The binder covered a stretch of Protein U, a bacterial protein, where two strands flanked a largely hydrophobic groove. In the starting design, a 63-residue minibinder, one binder strand lay in this groove and formed backbone hydrogen bonds to both sides, while the helices and loops touched the rim. All structures and binding effects described here were computed, and however plausible, none was measured.

Target sequence: MSRFPSRSLLLTAAVSSLALGGTLWVKPALAGTATDNITVGANVPASCVINSQSIDFGAYNAGTGNPTSASLGVNCTTGASAVITLSQGSNADTGSTDAAPLRRMKLTTGNNYLSYNLYHDNSHSIVWGNTTDSGKPYTGAGTTQTFTVYAKMMQGVTSGAAAGSYSDTVVATITY

Starting binder sequence: QELYPASPAELEAIERRLDEIARELEGAAAGTRRAVILIYGGISPESRRRLEARLRRVQERSQ

Here is the predicted structure of the unmutated complex.
């Protein structure tokens, strides 16, 4: 390709040495730009937030077991694969396991208990446990999502239910 | 009328329990996050507000 008049111009023959030695002449660069791909990778670590909540059963009704529910708020990074598990509580009954909790509330000033459980379903048939298989799977959407925790007390308790305030604490864990 | 009005001592016991659990949760392992679900039998609206305020503080510490 090409050449120019430079202003030194016209330094042709002897200046040919200069022109040749003056390889400073700029050529039109239609030479293609050489490009190559640079792989740019970044990882966004999965991150989750889970909110604390309360469940108030109200006054015990042996006929119904006081079915109720609460909404558990969760926010995980979009695409995060997570499982929400619920502990056996602080007052679990003999024979309670992580896969099949036997939960109890305890009288705050005594040794009386009221059995209850936490469920995946509004029919109170599938206990929400503390193992992967008994937990709730969730894929993060990058926004707060709510999960309903269904709760019910044991029906038919008539003789051991001392009056007073009962409570329990359950740890909700999101593993991602 | 309130069904199971908690005494001041009962409320303090529940709040101490919540604080104990909050301290246990501060060391969350990588790939986990935890929260507290407080389960109770009927309390006055005033007592409920107090416990819910404590739950919010527990939540803030576990962030």
């Amino acid at each position: 390709m090409s050449r120019f008049p430079s202003r030194s111009l016209l330094l042709t023959a002897a200046v040919s040495s200069l022109a040749l030695g003056g390889t400073l002449w700029v050529k039109p660069a239609l030479a293609g730009t050489a490009t190559d791909n640079i792989t740019v990778g970044a990882n966004v670590p999965a991150s989750c937030v889970i909110n604390s909540q309360s469940i108030d059963f109200g006054a015990y009704n042996a006929g119904t077991g006081n079915p109720t529910s609460a909404s558990l708020g969760v926010n995980c990074t979009t695409g995060a694969s997570a499982v929400i598990t619920l502990s056996q509580g602080s007052n679990a009954d003999t024979g309670s396991t992580d896969a099949a909790p036997l939960r109890r509330m305890k009288l705050t000033t005594g040794n009386n208990y009221l059995s209850y459980n936490l469920y995946h379903d509004n029919s109170h048939s599938i206990v929400w446990g503390n193992t992967t298989d008994s937990g709730k799977p969730y894929t993060g959407a990058g926004t707060t999502q709510t999960f309903t925790v269904y709760a019910k007390m044991m029906q038919g308790v008539t003789s051991g239910a001392a009056a007073g305030s009962y409570s329990d604490t359950v740890v909700a864990t999101i593993t991602y | 009328q309130e069904l199971y009005p908690a005494s001041p001592a009962e409320l303090e016991a529940i709040e101490r329990r919540l604080d104990e659990i909050a301290r246990e949760l501060e060391g969350a392992a990588a790939g986990t996050r935890r929260a507290v679900i407080l389960i109770y039998g009927g309390i006055s609206p005033e007592s409920r507000r107090r416990l819910e305020a404590r739950l919010r503080r527990v939540q803030e510490r576990s962030q």

The first design combined G31->V and I43->N, and its predicted binding deteriorated sharply relative to the start. Binder position 31, in the loop before the strand, kept its backbone hydrogen bond to target Y176. Past the strand's other end, I43 had made no steady contact, and asparagine only grazed target D56 and G58. Binder E10 and I14 lost interactions with target T108, although the N-terminus gained others. Lost glycine flexibility or a lost hydrophobic side chain could have been responsible, but the edits were not separated.

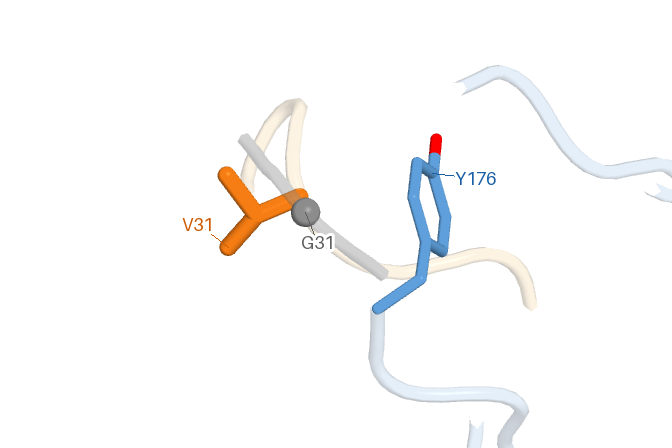
Binder G31->V beside target Y176, with the old side chain gray, the new one orange and target residues blue. Only one of the repeated predictions is pictured each time, with dashes for its possible hydrogen bonds; the text goes by what most predictions agree on, which may be fewer bonds.

The predicted verdict on I14->H with L38->I was reduced binding. In the first helix, histidine retained the contact with target T108 and added a hydrogen bond to target S167. In the strand, isoleucine preserved the backbone bonds to target Q53 and I55. Binder Y40 and L55 lost contact with target S167 and S54, respectively, but gains elsewhere left the decline without a clear cause.

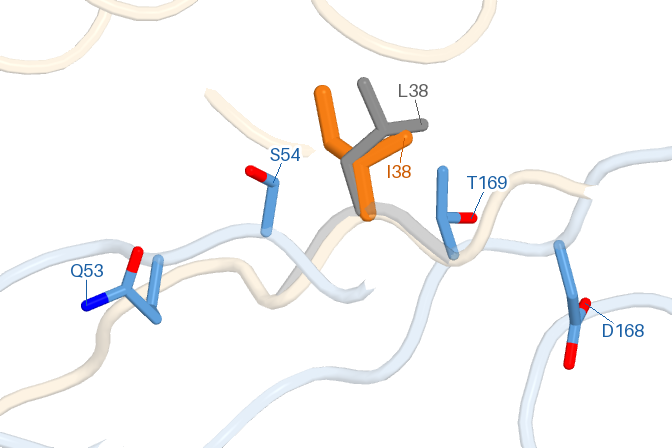
Binder L38->I with target Q53, S54, D168 and T169.

According to the prediction, T32->R made the binder no better or worse at holding the target. At the start of the binder strand, threonine had rested on target T175, whereas arginine reached T173. One surface contact seemed to substitute for another, and the charge found no partner.

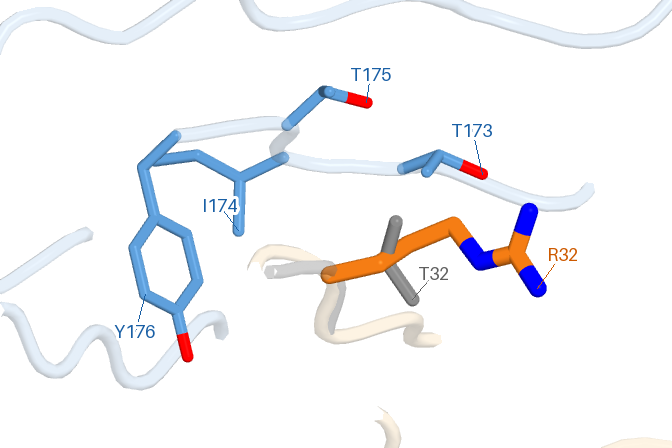
Binder T32->R with target T173, I174, T175 and Y176.

For Y4->L, the computation gave essentially unaltered binding. In the binder's N-terminal loop, tyrosine had lain against target A163 and G164, while leucine merely brushed S165. The ring's contact therefore appeared dispensable.

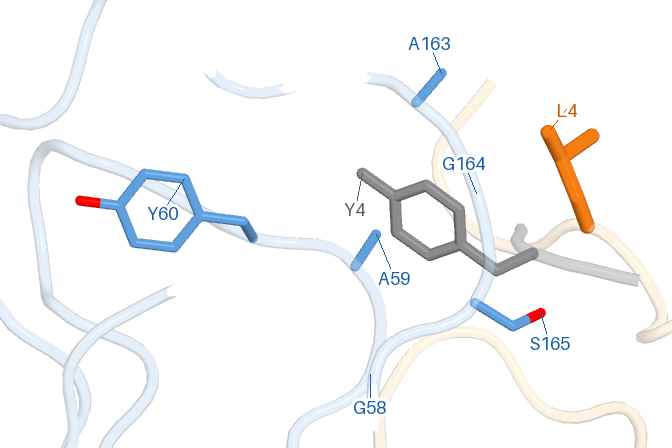
Binder Y4->L near target A163, G164 and S165.

Predicted binding under Y4->N was preserved. The small polar side chain made only faint contact with target A163 and G164, suggesting that this site did not require hydrophobicity either.

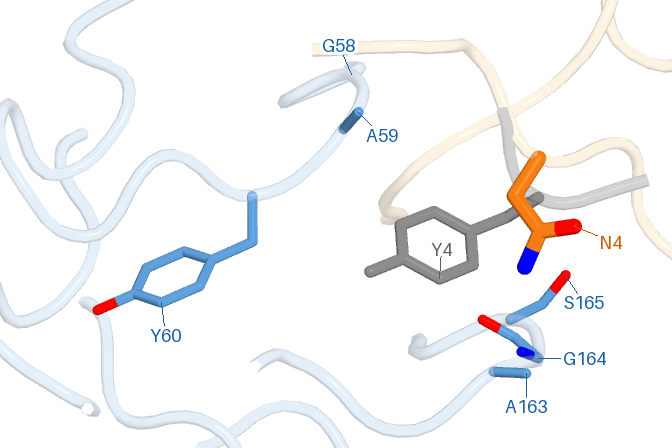
Binder Y4->N near target A163, G164 and S165.

In the model, Y4->F with I14->V appeared to leave the binder about equally good at binding. Phenylalanine covered target A163 and G164 as tyrosine had, without the hydroxyl. The shorter valine drew back from target T108, only skimming it and S167. The starting sequence remained the best design so far.

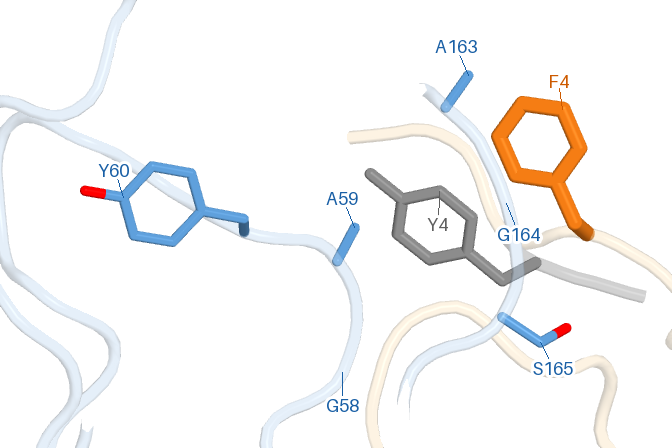
Binder Y4->F near target A163, G164 and S165.

Predicted binding after Y40->T improved. In the binder strand, tyrosine had spread across target S54, D56 and S167. Threonine gave up this packing, kept the backbone bonds to target I55 and F57, and formed a hydrogen bond to target D56. Binder E52 also replaced L55 against target S54. A small hydroxyl-bearing residue that favors strands probably suited this polar rim better than a bulky ring. The edit was carried forward.

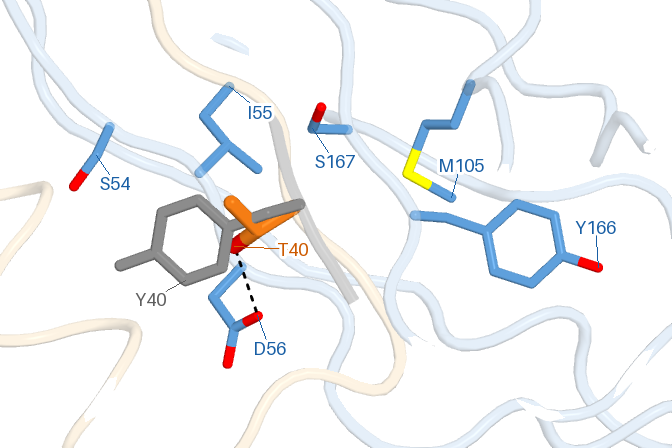
Binder Y40->T with target S54, I55, D56 and S167.

The model's verdict on Y4->F with R48->F was unchanged binding relative to the new best design so far. Binder position 4 retained its contacts. In the second helix, R48 had formed a salt bridge with target D56, whereas phenylalanine leaned on D56 and S54. The salt bridge thus seemed replaceable, perhaps because the new packing compensated. Neither edit was kept.

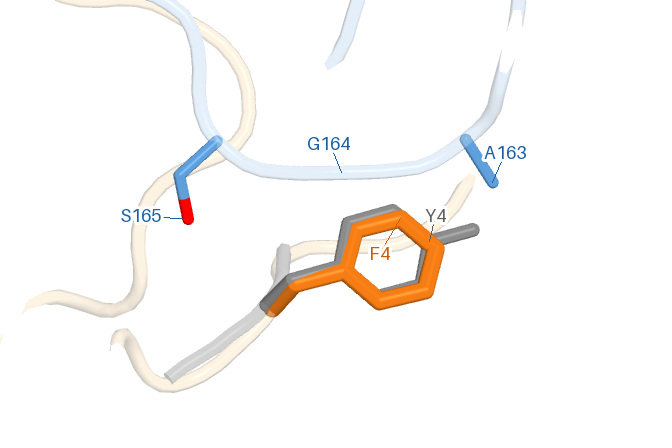
Binder Y4->F with target A163, G164 and S165.

Q59->N was predicted to make the binder better at holding the target. Near the end of the second helix, glutamine had packed against target N51 and S52 and hydrogen-bonded to S52. Asparagine kept only a hydrogen bond to S52, but binder Q63 now packed on target I50 and bonded to its backbone, and binder L55 returned to target S54. The shorter amide may have let the helix end settle against the target. This edit joined T40 in the best design so far.

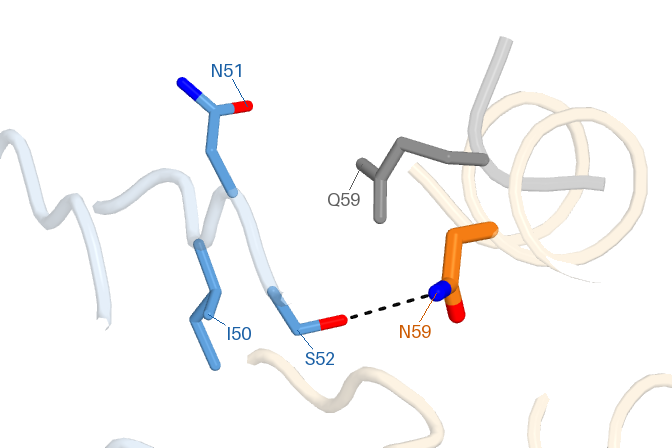
Binder Q59->N with target I50, N51 and S52.

Computed binding for R34->P was effectively unaltered. Arginine in the binder strand had lain over target V171 and T173, whereas proline touched these, I50 and A172 only lightly. Proline cannot donate a backbone hydrogen bond, and was probably tolerated because the bonds to the target came from neighboring binder residues 33 and 35.

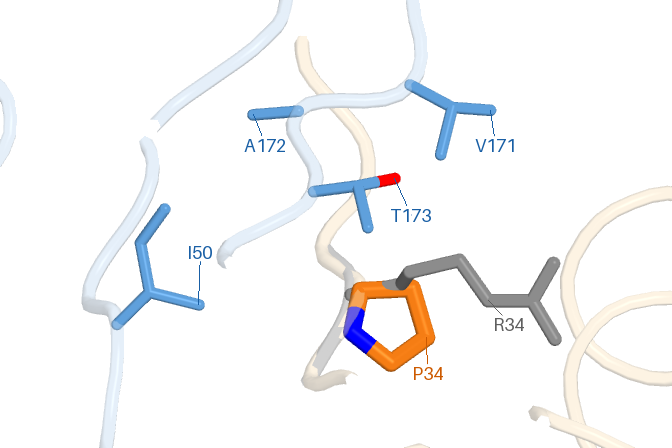
Binder R34->P with target I50, V171, A172 and T173.

Binding under E10->Q was predicted to be preserved. Both side chains extended from the binder's first helix onto target T108 and T109, so the negative charge seemed unnecessary beside these neutral residues.

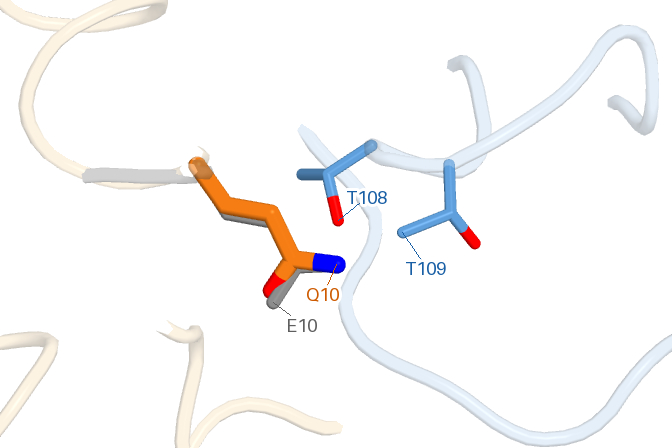
Binder E10->Q with target T108 and T109.

In the model, A35->E left the binder no better or worse at binding. Glutamate retained this strand position's contact with target I50 and backbone bond to target A172, and added packing on target N51 and hydrogen bonds to target S52. Binder R33, however, lost packing on target C48 and Y176, which may have offset the gains.

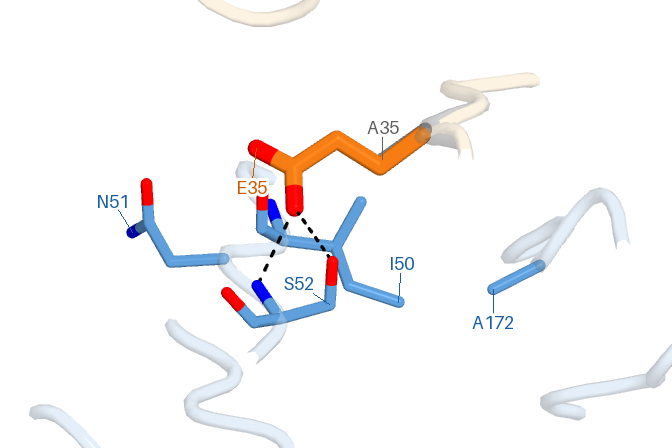
Binder A35->E with target I50, N51, S52 and A172.

After E2->Y with L38->I, predicted binding deteriorated. Near the binder's N-terminus, glutamate had just reached target A59, and tyrosine found no stable contact. Isoleucine added a backbone bond to target Q53 and packing on target T169, while binder E10 left target T108 and T109. Both designs containing L38->I had fared worse, which cast suspicion on a branch close to the backbone here, although that edit was never tested alone.

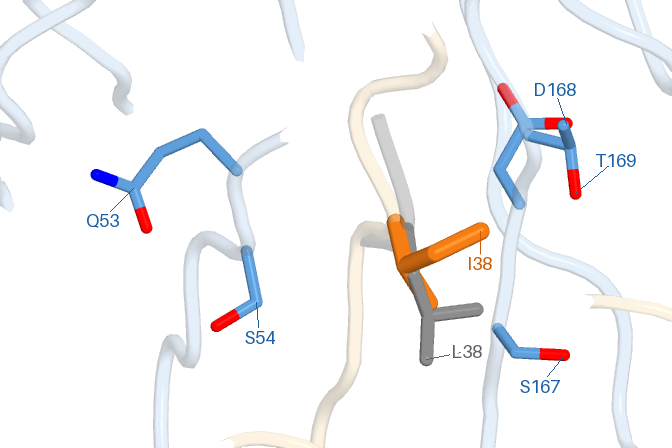
Binder L38->I with target Q53, S54, S167, D168 and T169.

The computed verdict on I39->R was greatly reduced binding. Isoleucine had pointed from the binder strand into a pocket lined by target I55, F57, M105 and Y116, alongside D168. Arginine kept these contacts and the backbone bond to D168, and also reached target L118. It formed no salt bridge, so the likely cost was burying a long, charged side chain among hydrophobic residues.

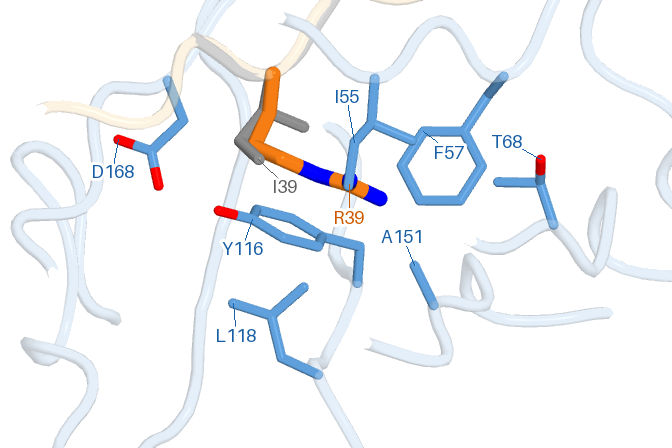
Binder I39->R with target I55, F57, Y116, L118 and D168.

According to the prediction, V36->I with I43->F made the binder better at holding the target. Strand position 36 kept its backbone bond to target S52 and its packing on target T169. At loop position 43, isoleucine had by now been touching target S165, and phenylalanine extended the contact to T108, Y166 and S167. Binder G42 gained a backbone bond to target S165, while binder E10 and I14 left target T108. The broader ring offered a plausible explanation, but its effect was not isolated. Both edits were carried forward.

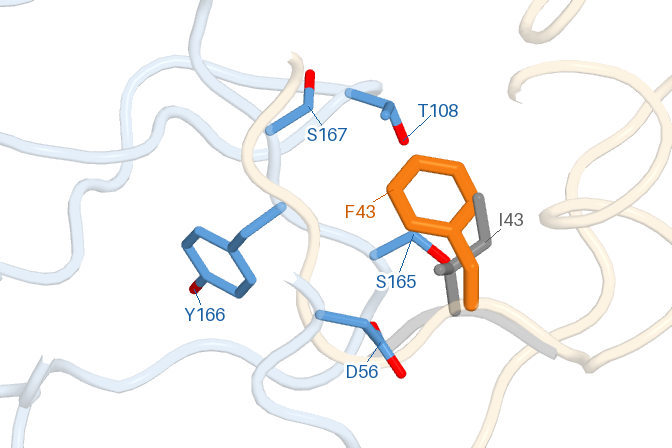
Binder I43->F with target D56, T108, S165, Y166 and S167.

For L25->I with R34->Y, computed binding stayed about the same. In the binder's first helix, isoleucine largely withdrew from target V171, while tyrosine covered target V171 and T173 as arginine had. Together with the proline result, this suggested that binder position 34 was permissive. Neither edit was retained.

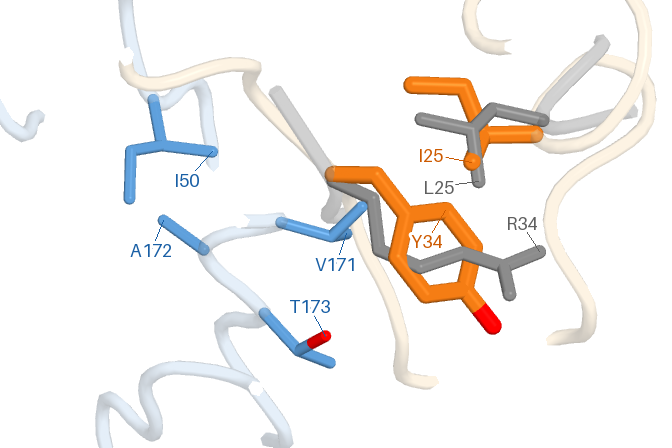
Binder R34->Y and L25->I with target I50, V171, A172 and T173.

The best design overall carried V36->I, Y40->T, I43->F and Q59->N. It was predicted to bind far better than the start, and its interface was modelled with confidence.

Final binder sequence: QELYPASPAELEAIERRLDEIARELEGAAAGTRRAIILITGGFSPESRRRLEARLRRVNERSQ

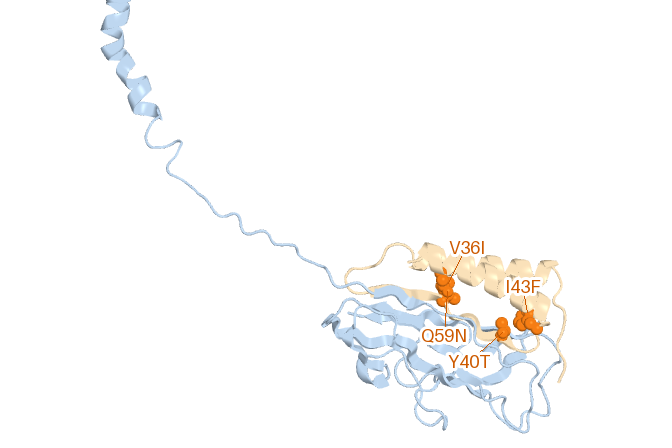
The final complex, with the target pale blue, the binder pale orange and side chains that differ from the start as orange spheres.

The predicted interface rested on binder residues 31 to 42, whose backbone paired with the target along S52 to G58 on one side and Y166 to Y176 on the other. In the groove, the predictions favored an uncharged hydrophobic residue at binder position 39, with I37, which was never varied, packing nearby. On the rim, they favored a small hydroxyl side chain at binder position 40 facing target D56, and a short amide at 59 facing target S52. Phenylalanine at binder position 43 was favored together with isoleucine at 36. Binder positions 4, 10, 32, 34 and 35 tolerated the changes tried without predicted gain. The predictions argued most clearly against burying arginine at binder position 39, strongly against the pairing of G31->V and I43->N, and more tentatively against L38->I.